Designing a minibinder against a DUF35 scaffold protein

The target was a DUF35 domain-containing scaffold protein from Methanocaldococcus jannaschii. Its site combined a helical N-terminal region, rich in hydrophobic and basic side chains, with a group of beta strands and their adjoining loops.

Target sequence: MGIKYLLRDKMVVRSWRHIKERYCLIGVRCKNCGTVYFPSREICPKCRRKTEFEEIKLSGKGKVYTYSVVHVAPKDFEKQAPYVIAIIELEEGARITGQIVDCKPEDVYIGMQVEAVFRRIKEDGDDGVITYGYKFKPIEN

Starting binder, 70 residues in four helices: GMTFDEAIRELRQFAREIDDREQRAMFRAMARMLEAMRDNGISDDYLDLALDYLVDQFPPTLMRYLEENQ

Folding the sequences together gives this model.
């Protein structure tokens, strides 16, 4: 099963997902095992079967579980390098991938407390639509 | 399941084969993002979460590619 199939599958699921899920951080909790997921899904990966889910508004607060610094970006992303891509463990338990912003890449560390912020992701040049979404910034003491 | 190495290799192959500059740049960006995650030791178990992120970064460009290439 190749990457093209995986990307197609993700895009189909994404096109069915509502703006609500992407911009309001609405995840789901499995009613059978209690595990919280983002984005939503029909099959609980832990239970390995269809279960009932309830919607849950995620706080957007969590910690850096792991991260990588991207030092070189292709032409269209040159102004954004270096940048940090991280897996964030939200306080509700769900894991999400996002960019760390508002700090120097060298200041990012595993366990760093972060919170979601709504930011411009990229302007779609061909149709002129500005795309927004969540990034993550350090929570200051 | 697919590994970061396999995903990176395939994305780079797409970039070499594509004439469209925007689509080519997209696949190169995807490959660099995954490569950085792999080089930092992120487990292949997280590829699925990485792909969730990637598809949100390029929705119209990726959709156009997928429509043009079954």
């Amino acid at each position: 099963m190749g990457i093209k199939y995986l990307l197609r599958d993700k895009m189909v699921v994404r096109s069915w997902r509502h703006i609500k899920e992407r911009y309001c951080l609405i995840g789901v909790r499995c009613k059978n095992c209690g595990t919280v997921y983002f984005p939503s899904r029909e099959i609980c990966p832990k239970c390995r079967r269809k279960t009932e889910f309830e919607e849950i508004k995620l706080s957007g607060k969590g910690k850096v579980y792991t991260y990588s610094v991207v030092h070189v970006a292709p032409k269209d992303f040159e102004k954004q390098a270096p940048y940090v891509i991280a897996i964030i463990e939200l306080e509700e338990g769900a894991r999400i991938t996002g960019q760390i912003v508002d700090c120097k890449p060298e200041d990012v560390y595993i366990g760093m407390q972060v919170e979601a912020v709504f930011r411009r992701i990229k302007e779609d040049g061909d149709d002129g639509v500005i795309t927004y979404g969540y990034k993550f910034k350090p929570i200051e003491n | 399941g697919m590994t970061f190495d396999e995903a990176i290799r395939e994305l780079r192959q797409f970039a070499r084969e594509i004439d469209d500059r925007e689509q080519r740049a997209m696949f190169r960006a995807m490959a660099r993002m995954l490569e950085a995650m792999r080089d930092n030791g992120i487990s292949d178990d997280y590829l699925d979460l990485a792909l969730d992120y990637l598809v949100d970064q390029f929705p119209p460009t990726l959709m156009r590619y997928l429509e043009e290439n079954q």

All structures and binding outcomes here were estimated by computation, and none was measured. In the starting model, binder helices 1 and 4 lay against the target's N-terminal region, helix 2 crossed the strands near target Ser68 and Ile85, and helix 3 touched both surfaces. Each candidate was made by mutating the best binder so far, the incumbent, and was compared with it.

1. With E10K+A25K+R32I+M63L, computed binding went down slightly. On binder helix 2, Lys25 formed a salt bridge with target Asp76 and touched Phe77, while Ile32 only grazed the surface. Binder Lys10 lacked the glutamate's hydrogen bond to the target's Ile3 backbone, and binder residue 63 moved from target Met11 to Trp16. No single mutation could be blamed, and the starting design remained the incumbent.

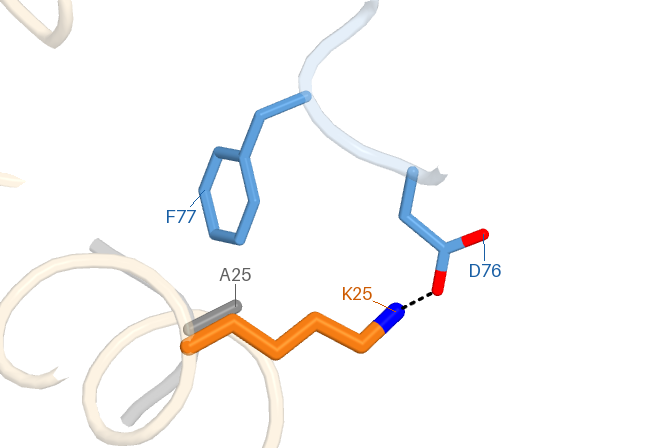
A25K beside target Asp76 and Phe77, with the old side chain in gray, the new one in orange and target residues in blue. These views use one predicted model apiece and draw its polar contacts as dashes; the text counts only contacts that most of the models share.

2. Q57I left predicted affinity about the same and was not kept. On helix 3, the glutamine had only brushed target Ile121, whereas isoleucine rested against both Ile121 and Phe77. Losses elsewhere, including the contact between binder Tyr53 and target Ile85, may have offset this added hydrophobic packing.

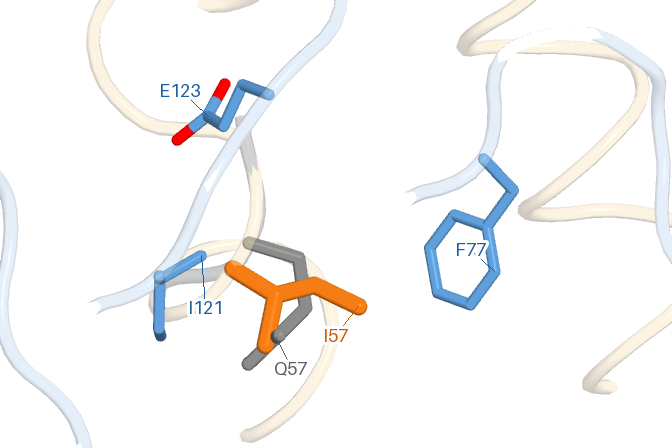
Q57I with target Phe77, Ile121 and Glu123.

3. Y46D made no appreciable difference to computed binding, so the incumbent stayed. The helix 3 tyrosine had hydrogen-bonded to target Tyr65 and Arg95, and aspartate retained only the contact with target Ile87. Those hydrogen bonds apparently contributed little net benefit in this pose.

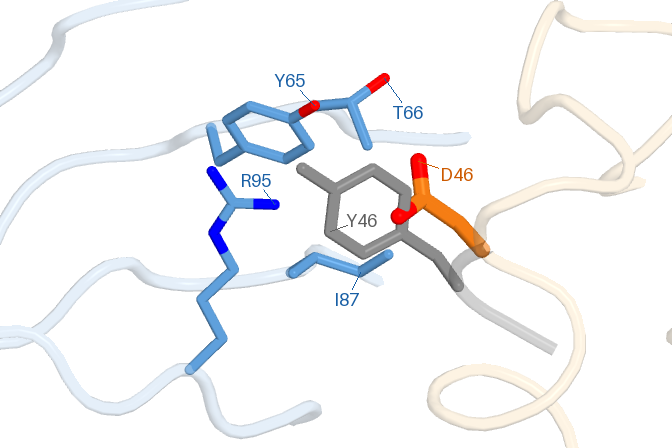
Y46D among target Tyr65, Thr66, Ile87 and Arg95.

4. R21P+A25E+Y53L+L54M was more likely to bind, by the model, and became the incumbent. The binder settled into a different pose. Its Tyr53 had lain against target Ile85, Thr97 and Gly98, while the smaller leucine met Phe38, Arg95, Ile96 and Thr97, with a backbone hydrogen bond to the last. Binder Met54 gained a contact with target Ile87. On helix 2, Pro21 removed a positive charge near target Lys75 and touched Val72, and binder Glu25 hydrogen-bonded to the target's His71 backbone. Improved fit and reduced repulsion were both plausible, but could not be separated.

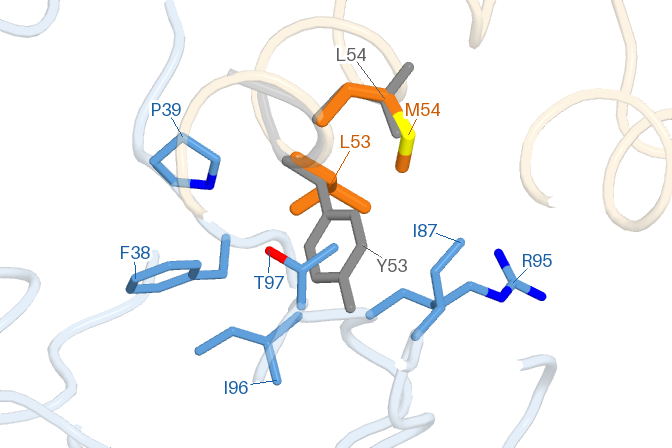
Y53L and L54M near target Phe38, Ile87, Arg95, Ile96 and Thr97, with the old binder overlaid on the new pose.

5. For F14L+P21R+Y46F+L53Y, predicted affinity decreased and the candidate was dropped. The pose moved again, returning binder Tyr53 to target Ile85, Thr97 and Gly98, while binder residue 46 left target Pro45 for Tyr65 and Ile87. Binder Arg21 found no stable partner, and Leu14 lost most of the phenylalanine's contact with target Ile3 and Lys4. Either the reversions or the new substitutions could have been responsible.

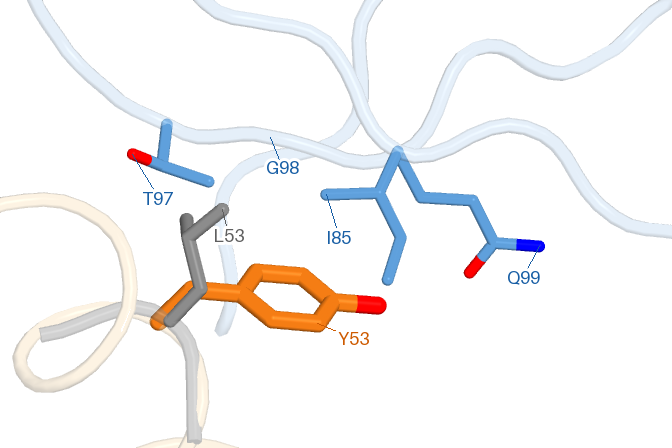
L53Y with target Ile85, Thr97, Gly98 and Gln99, with the old binder overlaid on the new pose.

6. A36D was about as likely to bind as the incumbent, by the model, and was not adopted. The helix 2 alanine already touched target Thr66, and aspartate added a hydrogen bond to it. Such a bond may do little more than repay the cost of taking a charged group away from water.

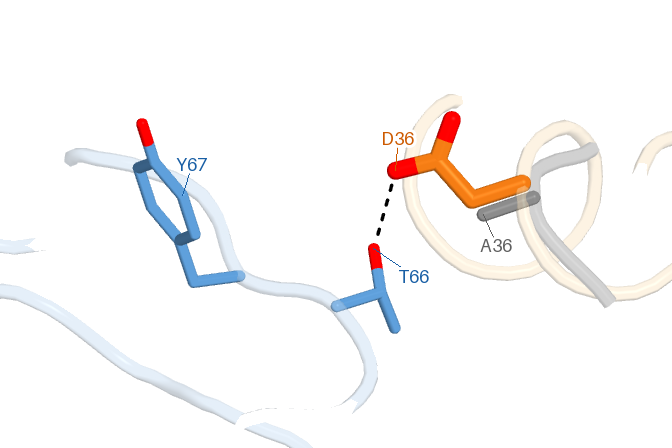
A36D next to target Thr66 and Tyr67.

7. P59G sent computed binding down sharply. In the loop between binder helices 3 and 4, proline had rested on target Arg14, but glycine made only glancing contact with target Met11. Proline restricts the backbone and glycine frees it, so the mutation probably loosened the loop as well as removing contact surface. Proline stayed.

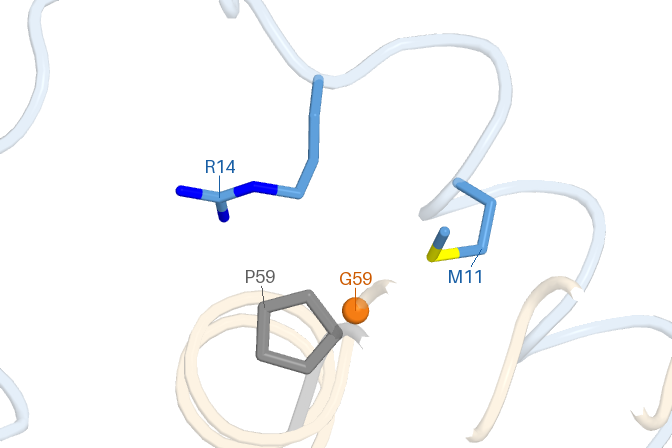
P59G with target Met11 and Arg14.

8. With P21Y, predicted affinity was essentially unchanged, and the incumbent stood. The larger helix 2 side chain extended its contact from target Val72 to His71 and Ala73. However, binder Glu22 lost its packing against target Pro74, as did binder Glu25 against Val72, suggesting that contact had simply been redistributed.

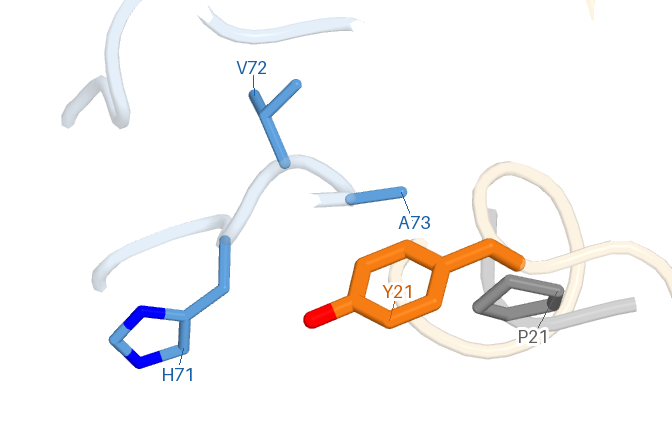
P21Y alongside target His71, Val72 and Ala73.

9. L49E was less likely to bind, by the model, and was discarded. The helix 3 leucine had nestled against target Tyr37 and Arg41, whereas glutamate scarcely reached target Arg95. The likely cost was giving up nonpolar packing for a charge with no firm partner.

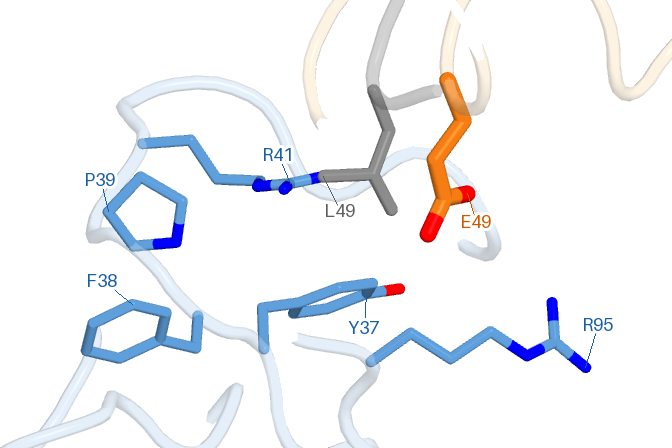
L49E with target Tyr37, Phe38, Pro39, Arg41 and Arg95.

10. M2E+A36Q+I42Y+L49E left computed binding about level, and none of the mutations was carried forward. Binder Glu49 again lacked the leucine's contacts, but this time formed a salt bridge with target Arg95. Binder Tyr42 leaned on target Tyr65, and binder Gln36 hydrogen-bonded to target Thr66 and the Tyr67 backbone. Binder Glu2 kept the contact with target Leu6 but lost Gly2 and Ile3. Gains and losses may have cancelled.

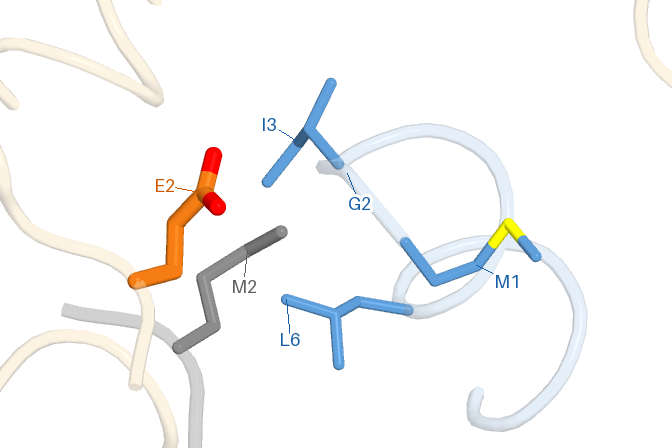
M2E near target Met1, Gly2, Ile3 and Leu6.

11. When Y46D was tried on the current incumbent, predicted affinity decreased, so tyrosine stayed. Aspartate exchanged the ring's contact with target Pro45 for a hydrogen bond to Tyr65 and a salt bridge with Arg95. The binder also shifted, and helix 2 lost interactions with target His71, Pro74 and Ile87. The same mutation had been neutral in candidate 3, suggesting that its cost depended on the surrounding sequence and pose.

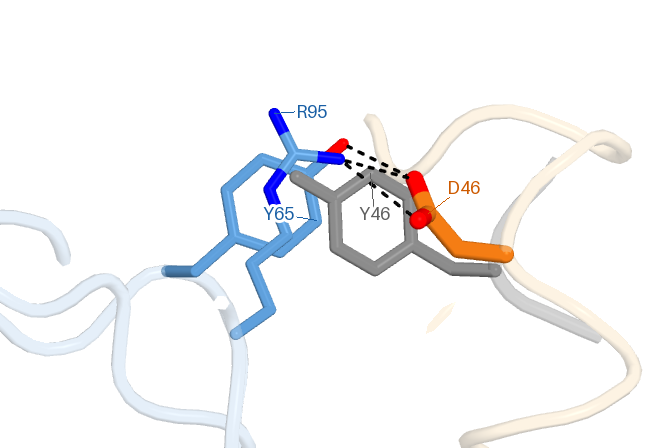
Y46D with target Tyr65 and Arg95, with the old binder overlaid on the new pose.

12. A29S+R32H+Y46M+Q70Y was far less likely to bind, by the model, and was set aside. In the incumbent, Arg32 had hydrogen-bonded to target Ser68 and binder Tyr46 had touched target Pro45, while binder Ala29 and Gln70 were marginal. The candidate could not be placed reliably on the target, so its contacts could not explain the drop.

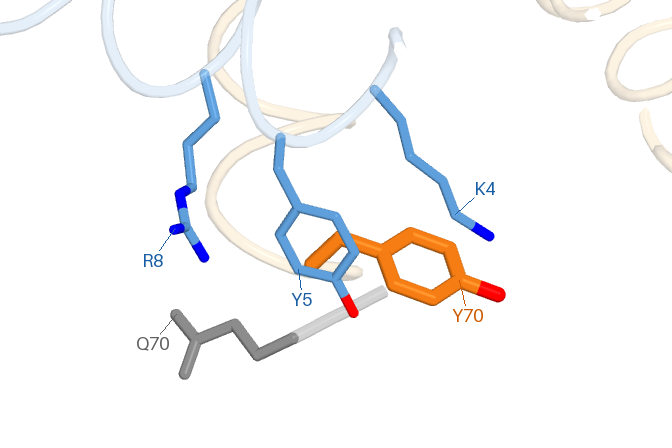
Q70Y with target Lys4, Tyr5 and Arg8, with the old binder overlaid on the new pose.

13. With M2L, computed binding went up, giving a new incumbent. At the binder's N terminus, methionine had touched target Gly2, Ile3 and Leu6, while leucine touched only Ile3. The contacts did not account for the gain, although a less flexible hydrophobic side chain might have been cheaper to hold in place.

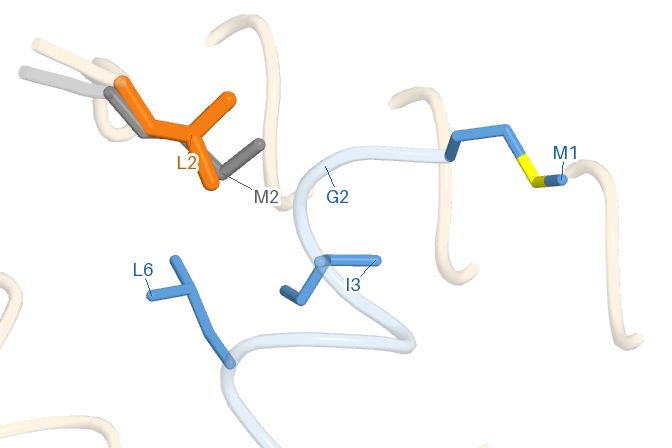
M2L beside target Met1, Gly2, Ile3 and Leu6.

14. A36Q on its own decreased predicted affinity and was not retained. Glutamine kept the contact with target Thr66 and added a hydrogen bond to the Tyr67 backbone. Meanwhile, binder Met33 lost target Thr66 and binder Ile42 lost target Tyr65. Since the shorter aspartate had been tolerated, the longer side chain may have disturbed nearby packing, a cost perhaps masked in candidate 10.

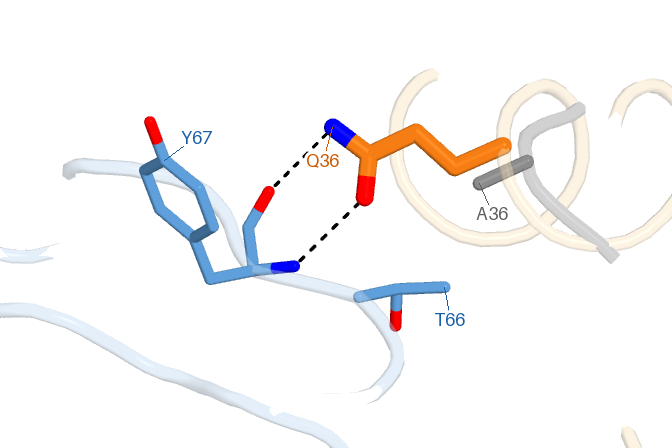
A36Q next to target Thr66 and Tyr67.

15. P59M brought a large decrease in predicted affinity, leaving the incumbent in place. Methionine reached target Met11 as well as Arg14, but the pose changed and helix 2 lost interactions with target His71, Val72 and Pro74. With both glycine and methionine faring badly, proline's backbone constraint seemed more important than side-chain bulk.

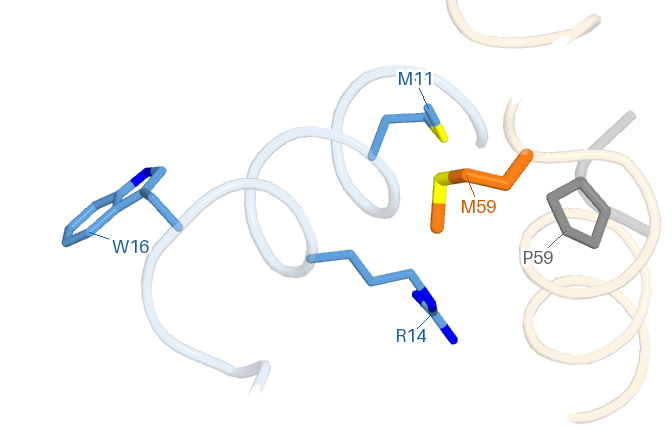
P59M with target Met11, Arg14 and Trp16, with the old binder overlaid on the new pose.

16. I42E increased predicted affinity and was kept. In the loop between binder helices 2 and 3, isoleucine had simply rested against target Tyr65. Glutamate hydrogen-bonded to that tyrosine and formed a salt bridge with target Arg95. Binder Asp46 had found the same partners in candidate 11, but Glu42 reached them without a change of pose, which may explain the different result.

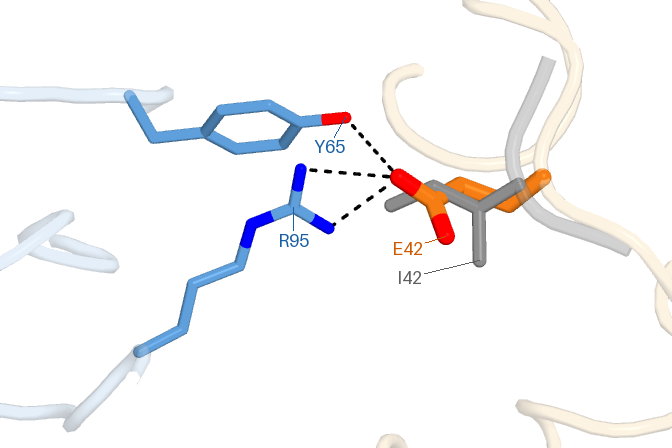
I42E with target Tyr65 and Arg95.

Candidate 16 was the best overall. It carried M2L+R21P+A25E+I42E+Y53L+L54M, its computed binding was far better than that of the starting design, and its interface was predicted with confidence.

Final sequence: GLTFDEAIRELRQFAREIDDPEQREMFRAMARMLEAMRDNGESDDYLDLALDLMVDQFPPTLMRYLEENQ

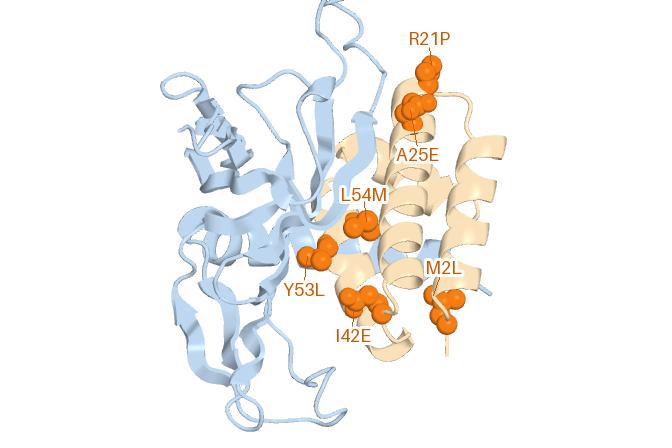
The final complex, with the target in pale blue, the binder in pale orange and side chains that differ from the start as orange spheres.

For this target, the predictions favored hydrophobic contact on both surfaces, bordered by acidic side chains. Binder Leu2, Phe14, Leu51, Val55, Phe58, Met63 and Leu66 covered the helical patch around target Ile3, Leu7 and Met11. On the strands, binder Met33, Met37 and Met54 gathered around target Ile87, with binder Leu53 against target Arg95 and Ile96. Binder Asp45, Asp48, Asp52 and Asp56 paired with the target's basic Lys10, Arg17, Arg22, Arg41 and Arg48. Many of these positions were never mutated alone, so their roles rested on the modelled contacts.

Among single mutations, the predictions favored leucine at binder positions 2 and 49, glutamate at 42, tyrosine at 46 in the later pose, a short side chain at 36 and, most strongly, proline at 59. They argued against replacing that proline, trading hydrophobic packing for an unpaired charge, or adding a polar bond at the expense of contacts elsewhere.